Editing a minibinder against a nucleotidyltransferase domain-containing protein

The target is a nucleotidyltransferase domain-containing protein from the Terrabacteria group.

Target sequence: MSSEKGKGEQVATKLPEGDLLQRILEKIVRGYAPERVILFGSYAYGEPRPESDIDLLIIKETERRPLERWVELKRLLRDRNRLIAVSPLVYTPEEVRERLAMGDMFLEEVLKSGEVLYERPSGSRQ

Starting binder sequence: QNEYYYELKKEDYEKFKRELKKNGLNFSEKETKSLFFDLYRIVKIEDVSFDEVLELFIEFLKEQ

Structure prediction before any mutation:
Amino acid sequence: MSSEKGKGEQVATKLPEGDLLQRILEKIVRGYAPERVILFGSYAYGEPRPESDIDLLIIKETERRPLERWVELKRLLRDRNRLIAVSPLVYTPEEVRERLAMGDMFLEEVLKSGEVLYERPSGSRQ
Amino acid sequence: QNEYYYELKKEDYEKFKRELKKNGLNFSEKETKSLFFDLYRIVKIEDVSFDEVLELFIEFLKEQ
């Protein structure tokens, strides 16, 4: 029993949009409980515009099919009963490994250049 | 990244826009592109066709 998760939000870096991106991250961590959340796309690589979507790779152990994961995230992130401009992409840890082994260049770039916003503390050090 | 997907999937994008209009779903151009990129990335993971995923995706949007 050595986890510090749940005491408060652990945000590794300053976020470009301040309260909005931080608020989104908090909703995802509390409501979806992912293994990892990675910011990619324009907000991570230096080309954001005010109208740009917030692109998030969410790594989550789940048996849900990909469309259902997206639906769950869009419902969770609805603010004032509206869809918000977040583009969530949800892979399981196994899917990440499989796609990297296949040479998925998109995923390689996200993992290499994206910004890790959250990673669940693991008990795997045992 | 977005530019490559849009150019490679232009026919699918036009089909998506037609399906939105047919179903009375009114989104801005920005929202439509955002939803299409979500759809396209979902399709790449799903083990079924674009048309099948599109049908389910449209049904979700109609419920919102």
């Amino acid at each position: 029993m050595s986890s510090e998760k749940g005491k408060g939000e652990q945000v590794a870096t300053k976020l470009p949009e301040g309260d909005l991106l931080q608020r989104i991250l908090e909703k995802i961590v509390r409501g979806y409980a992912p293994e990892r959340v990675i910011l990619f796309g324009s907000y991570a690589y230096g080309e954001p515009r005010p109208e740009s979507d917030i692109d998030l790779l969410i790594i989550k152990e789940t048996e849900r099919r990909p469309l259902e994961r997206w639906v769950e995230l869009k419902r969770l992130l609805r603010d004032r009963n509206r869809l918000i401009a977040v583009s969530p992409l949800v892979y399981t840890p196994e899917e990440v490994r499989e796609r990297l082994a296949m040479g998925d260049m998109f995923l390689e770039e996200v993992l290499k250049s994206g910004e890790v916003l959250y990673e669940r503390p693991s008990g795997s050090r045992q | 990244q977005n530019e490559y997907y849009y150019e490679l999937k232009k026919e699918d994008y036009e089909k998506f826009k037609r399906e939105l209009k047919k179903n009375g779903l009114n989104f801005s151009e920005k929202e439509t592109k955002s939803l299409f990129f979500d759809l396209y990335r979902i399709v790449k993971i799903e083990d079924v066709s674009f048309d099948e995923v599109l049908e389910l995706f449209i049904e979700f949007l109609k419920e919102q």

Nothing here is measured in a lab: every structure and every outcome comes from a computational prediction.

1. Q: What does I45→A do in the binder's second helix? A: It is predicted to improve binding over the start, and the variant becomes the current lead. Isoleucine lies against target P66 and Y91, while alanine keeps only P66. Binder D38 also gains a salt bridge to target K74, and binder K44 loses a like-charge encounter with target R99. The smaller side chain may let the helix settle better.

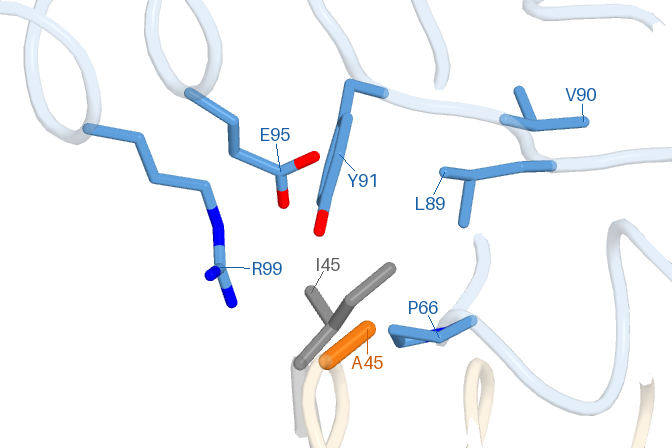
Binder edit I45→A, with the old side chain gray, the new one orange, and target P66, Y91, R99 and their neighbours blue. The close-ups each come from a single predicted structure, whose polar contacts are dashed; the text goes by what most predictions agree on, which may be fewer bonds.

2. Q: What follows from F37→N and A45→Q in the binder's second helix, with F57→D in the third? A: The variant ranks far lower than the current lead and cannot be placed reliably on the target. Beforehand, A45 touches target P66, F57 touches target W70, and F37 has no steady partner. Making all three polar may disrupt the interface or the binder's fold.

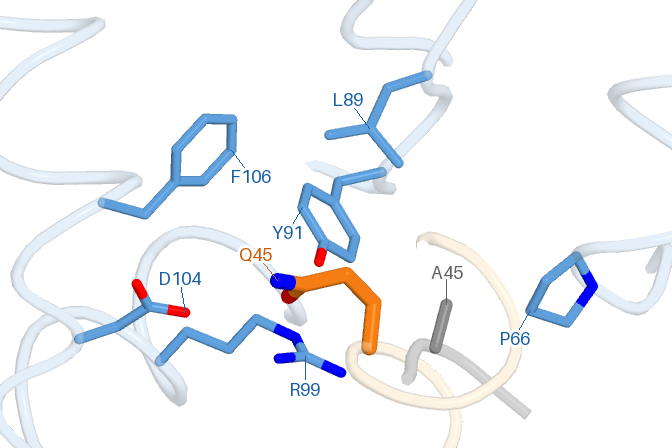
A45→Q, overlaid on the earlier design's pose, near target P66, L89 and Y91.

3. Q: How does the binder fare with K30→R in its second helix and V48→A in a loop? A: Predicted affinity increases, and both edits are kept. Like lysine, R30 rests on target E51 and hydrogen-bonds to its backbone, but it adds a salt bridge to target D53. A48 gives up a faint contact with target R65. Arginine's broad charged group may suit this acidic loop, though neither edit is tested alone.

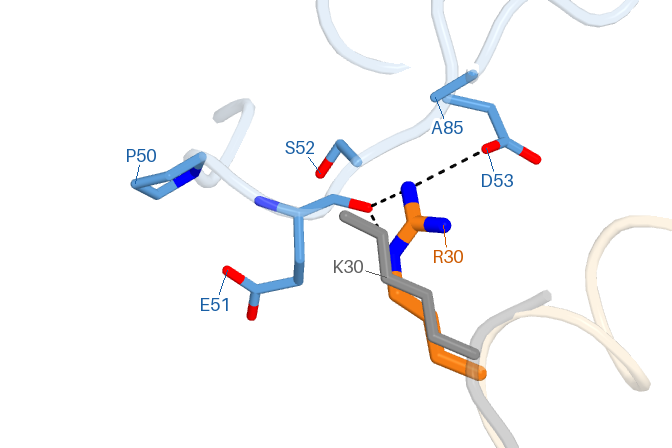
K30→R beside target E51, S52 and D53.

4. Q: What is the effect of D38→Q in the binder's second helix? A: The ranking is about the same, so the current lead stays. Glutamine preserves the packing and hydrogen bonds with target W70 and S87, trades the salt bridge to target K74 for a hydrogen bond, and bonds to the backbone of target I84. Binder E31 and L35 now touch I84, with L35 leaving W70. Hydrogen bonding seems able to stand in for charge here.

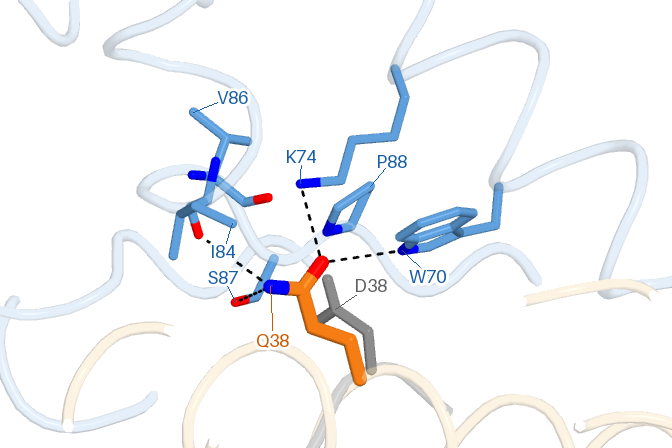
D38→Q among target W70, K74, I84 and S87.

5. Q: What comes of K21→E in the binder's first helix, with L56→E and F60→Q in the third? A: The set is predicted to boost binding and joins the current lead. Position 56 exchanges packing on target L67 for a salt bridge to target R65. Position 60 shifts from target W70, V71 and R75 to L67 and V71, while position 21 stays off the interface. Binder R30 loses its bridge to target D53. No single edit can be credited.

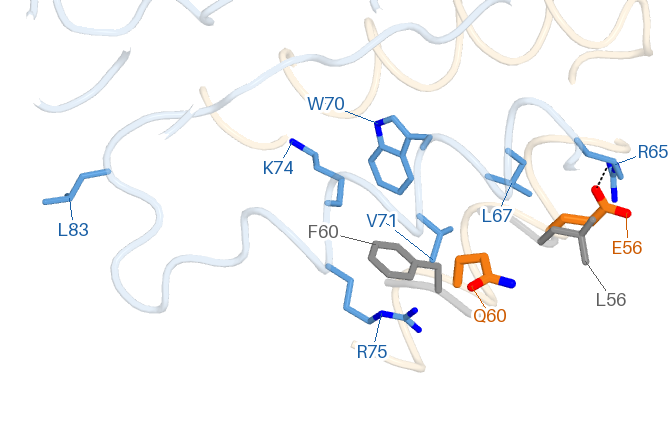
F60→Q and L56→E with target R65, L67, W70, V71 and R75.

6. Q: How do D38→Y in the binder's second helix and D47→L in the following loop perform? A: Predicted affinity decreases sharply, and both are dropped. No dependable bound arrangement emerges. D38 had engaged target W70, K74 and S87, whereas D47 only grazed target R99. A bulky ring may not fit the site of D38, although the loop edit could contribute.

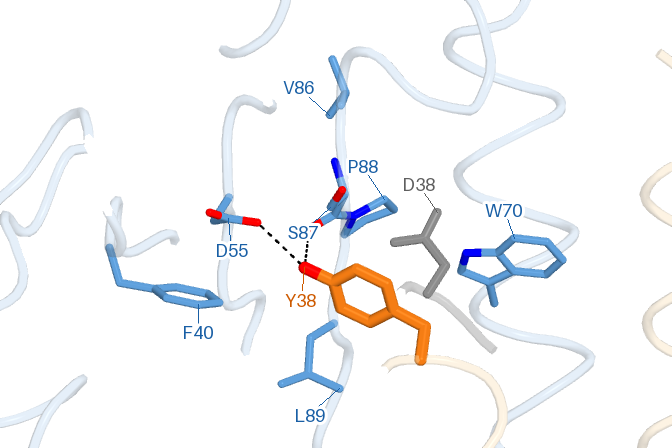
D38→Y with target D55, W70 and S87.

7. Q: What happens with K44→R in the binder's second helix, plus F57→G and L61→M in the third? A: They are predicted to impair binding severely and are not kept. R44 retains a backbone hydrogen bond to target R99 but loses lysine's salt bridge to target D104. G57 gives up packing against target W70, which position 61 only brushes before and after. Binder L39 gains contact with W70, and binder Q60 leaves target L67. Glycine may also loosen the helix.

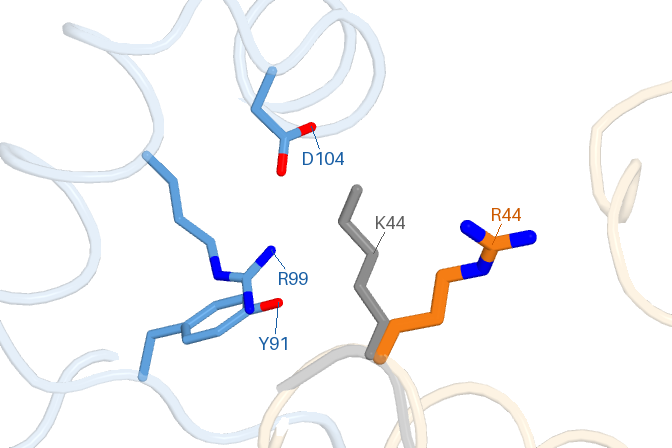
K44→R near target Y91, R99 and D104.

8. Q: What about Y4→M in a binder loop, with E31→N and D38→S in the second helix? A: This variant ranks lower and is set aside. M4 loses tyrosine's packing on target M105 and F106. The short S38 still reaches target W70, but not S87 or K74, and position 31 has no stable contact either way. Binder R30 regains bonds to target E51 and D53, apparently too little to offset the losses.

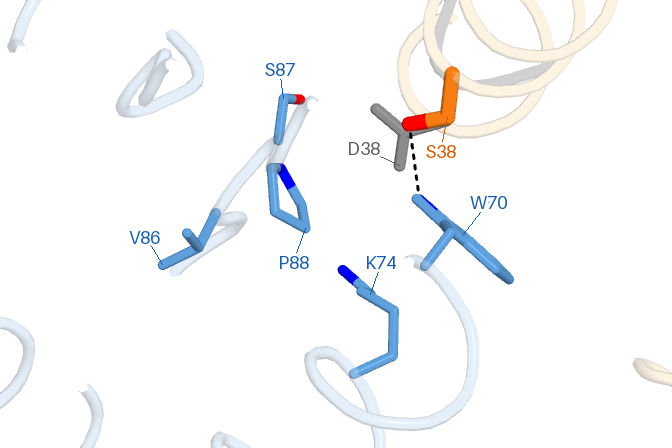
D38→S beside target W70, K74 and S87.

9. Q: What does Y6→L do in the binder's opening loop? A: Predicted binding is essentially unchanged, and the current lead stands. Neither side chain holds a contact with the target, which probably explains the tolerance.

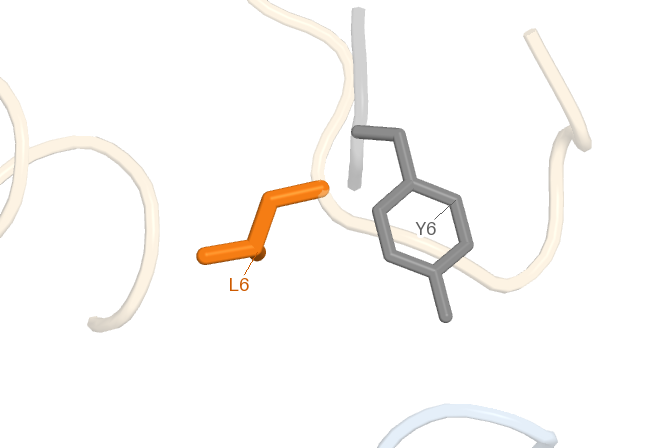
Y6→L, with the old binder overlaid on the new pose and no target residue near enough to draw.

10. Q: How do E14→I in the binder's first helix and K44→P in the second fare? A: The pair is predicted to diminish binding and is discarded. Position 14 remains off the interface. P44 keeps the backbone hydrogen bond to target R99 but cannot form the salt bridge to target D104, and proline may strain the helix. Binder F57 picks up a contact with target L67.

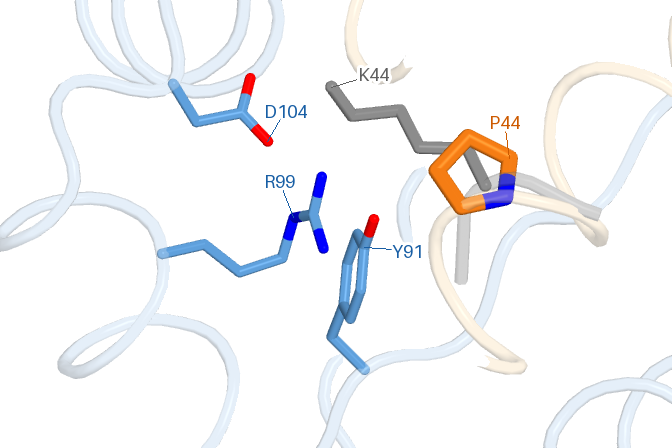
K44→P with target Y91, R99 and D104.

11. Q: What results from E56→L, which restores the starting residue in the binder's third helix? A: It ranks about level with the current lead, so E56 stays. Packing on target L67 replaces the salt bridge to target R65, and binder R30 gains a hydrogen bond to the backbone of target E51. Either chemistry seems acceptable, suggesting that the gain in trial 5 owes more to its other edits.

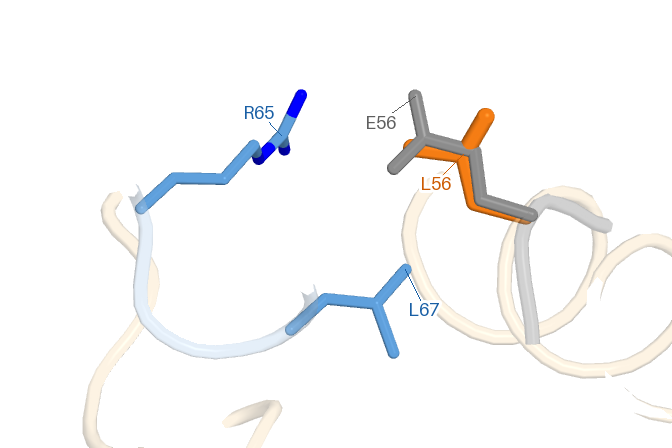
E56→L beside target R65 and L67.

12. Q: What is the effect of N26→K in a binder loop and V53→I in the third helix? A: Predicted affinity holds steady, and neither is adopted. Position 26 has no lasting target contact in either form. The larger I53 just reaches target R65, seemingly too lightly to matter.

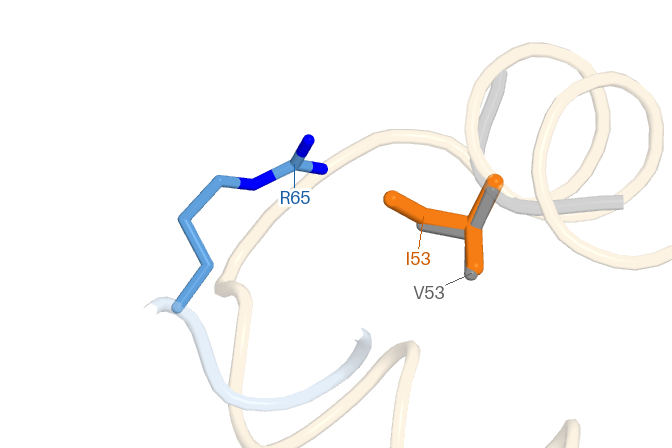
V53→I near target R65.

13. Q: How does K9→S in a binder loop turn out? A: The ranking hardly moves, and the current lead remains. Neither residue engages the target. Binder R30 gains a hydrogen bond to the backbone of target E51, without evident benefit.

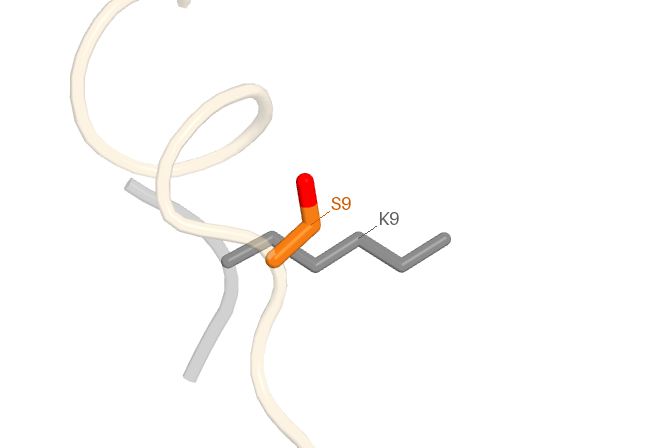
K9→S, with no target residue close enough to show.

14. Q: What follows from N2→F in the binder's opening loop with K44→P in the second helix? A: Predicted affinity decreases, so the pair is dropped. Position 2 has no steady partner before or after. As in trial 10, P44 keeps its backbone bond to target R99 and loses target D104, while binder F57 gains target L67. The shared proline is the likelier cause.

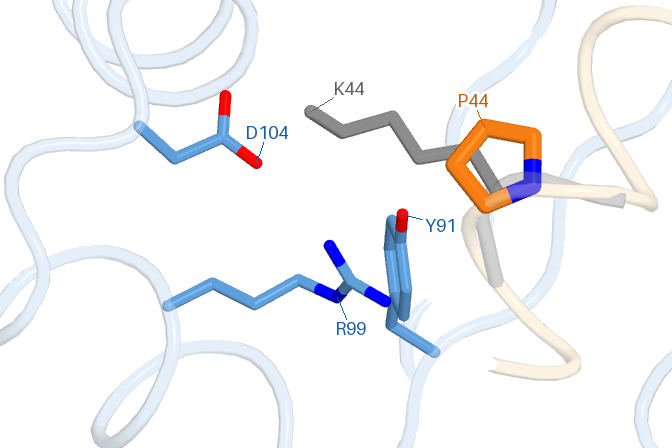
K44→P alongside target Y91, R99 and D104.

15. Q: What comes of E3→D in a binder loop, with E56→L and L61→D in the third helix? A: The variant ranks far lower and is rejected, with no trustworthy placement on the target. E3 has no steady target contact, and E56→L is neutral alone, so suspicion falls on L61→D. Since L61 only skims target W70, a charge there may instead disturb the binder's own hydrophobic packing.

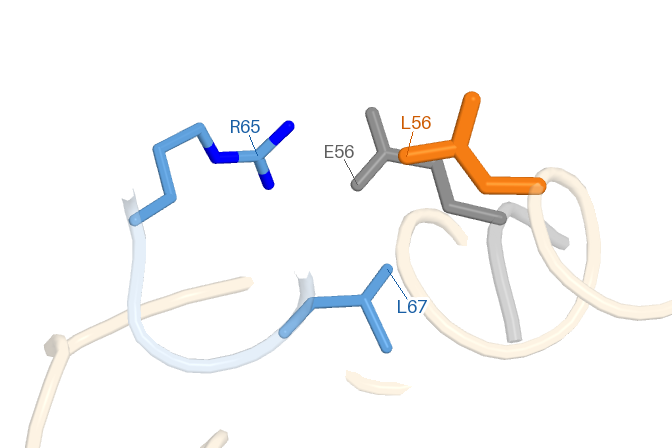
E56→L, overlaid on the earlier design's pose, with target R65 and L67.

16. Q: How does the binder respond to K44→L in its second helix, with F57→L and Q60→A in the third? A: These edits are predicted to impair binding and are not carried forward. L44 loses the bonds to target R99 and D104. L57 still meets target W70 and adds L67, whereas A60 leaves target L67 and scarcely reaches V71. The losses at positions 44 and 60 are plausible causes, but neither is isolated.

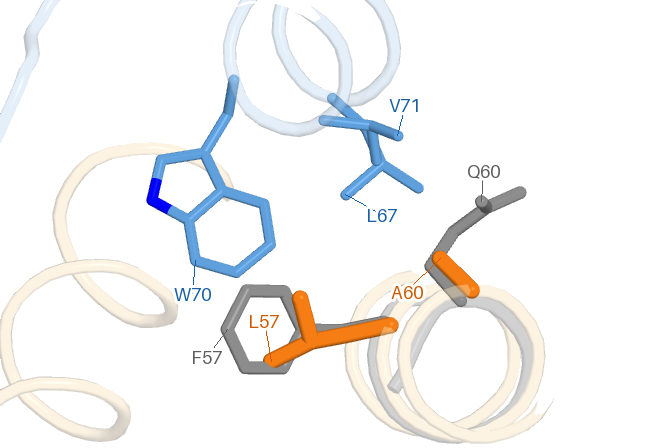
F57→L and Q60→A with target L67, W70 and V71.

17. Q: What does N2→F do alone in the binder's opening loop? A: Predicted binding stays about the same, as does the current lead. Unlike asparagine, F2 lies against target F106, and binder Y5 gains target M105, F106 and E109. The contacts do not explain why this brings no gain. The result does point to K44→P as the problem in trial 14.

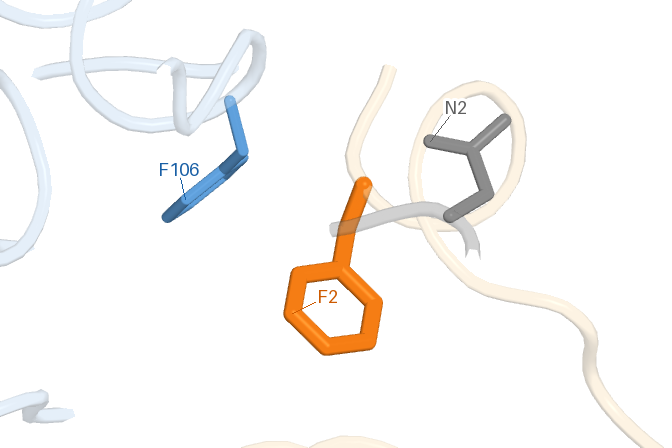
N2→F near target F106, with the old binder overlaid on the new pose.

18. Q: What happens with E11→P in the binder's first helix and K44→P in the second? A: The pair ranks lower and is left out. Position 11 is off the interface in both forms, though proline could disturb its helix. P44 loses the bridge to target D104 and now only grazes target R99, while binder F57 again gains target L67.

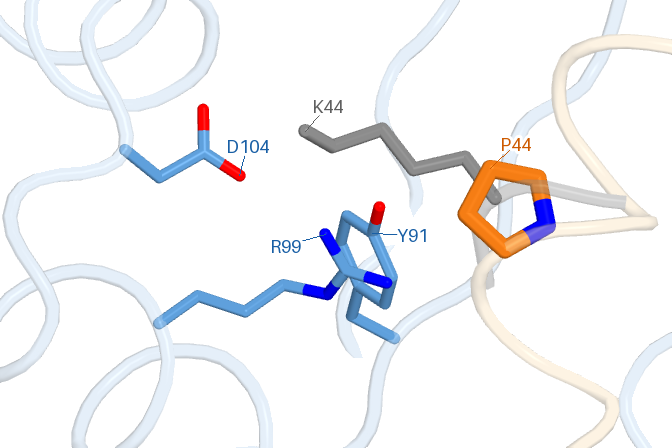
K44→P next to target Y91, R99 and D104.

19. Q: What is the effect of E46→S in the binder's second helix? A: Predicted affinity is little changed, and E46 stays. Glutamate packs against target R65 and P66, forms a salt bridge with R65 and hydrogen-bonds to the backbone of target L67. Serine merely brushes target P66 and R99. New packing of binder F57 on target L67 might compensate, but the contacts do not clearly explain the tolerance.

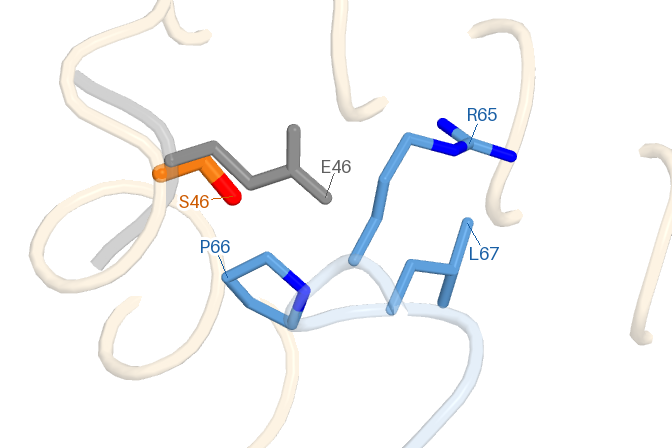
E46→S beside target R65, P66 and L67.

The best design overall is the one from trial 5, carrying K21→E, K30→R, I45→A, V48→A, L56→E and F60→Q. It ranks far higher than the start, and its interface is predicted with confidence.

Final binder sequence: QNEYYYELKKEDYEKFKRELEKNGLNFSERETKSLFFDLYRIVKAEDASFDEVLEEFIEQLKEQ

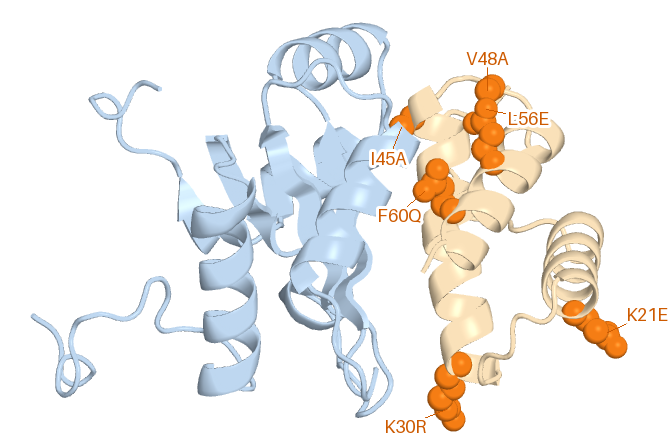
The whole final complex, with the target pale blue, the binder pale orange and side chains that differ from the start as orange spheres.

For this target, the predictions favor an interface carried by the binder's second helix. Position 38 suits aspartate or glutamine, which can reach target W70, K74 and S87 together. Lysine is favored at 44, where it pairs with target D104, and small alanine at 45, against target P66 and Y91. Arginine at 30, beside target E51, belongs to a favorable pair of edits. Binder S34 and R41 bond to target D53 and D55 respectively, and binder L35 and I42 cover target W70, though these four binder positions are untested.

On the third helix, the modelled interface favors a hydrophobic residue at 57 against target W70, accommodates glutamine at 60 against target L67 and V71, and accepts glutamate or leucine at 56. In the opening loop, binder Y4 adds aromatic packing on target M105 and F106. Binder E46 appears replaceable by serine despite its contacts.

The predictions argue most consistently against proline at binder position 44. With less certainty, because the edits come in groups, they also disfavor arginine or leucine at 44, tyrosine or serine at 38, glycine or aspartate at 57, and aspartate at 61.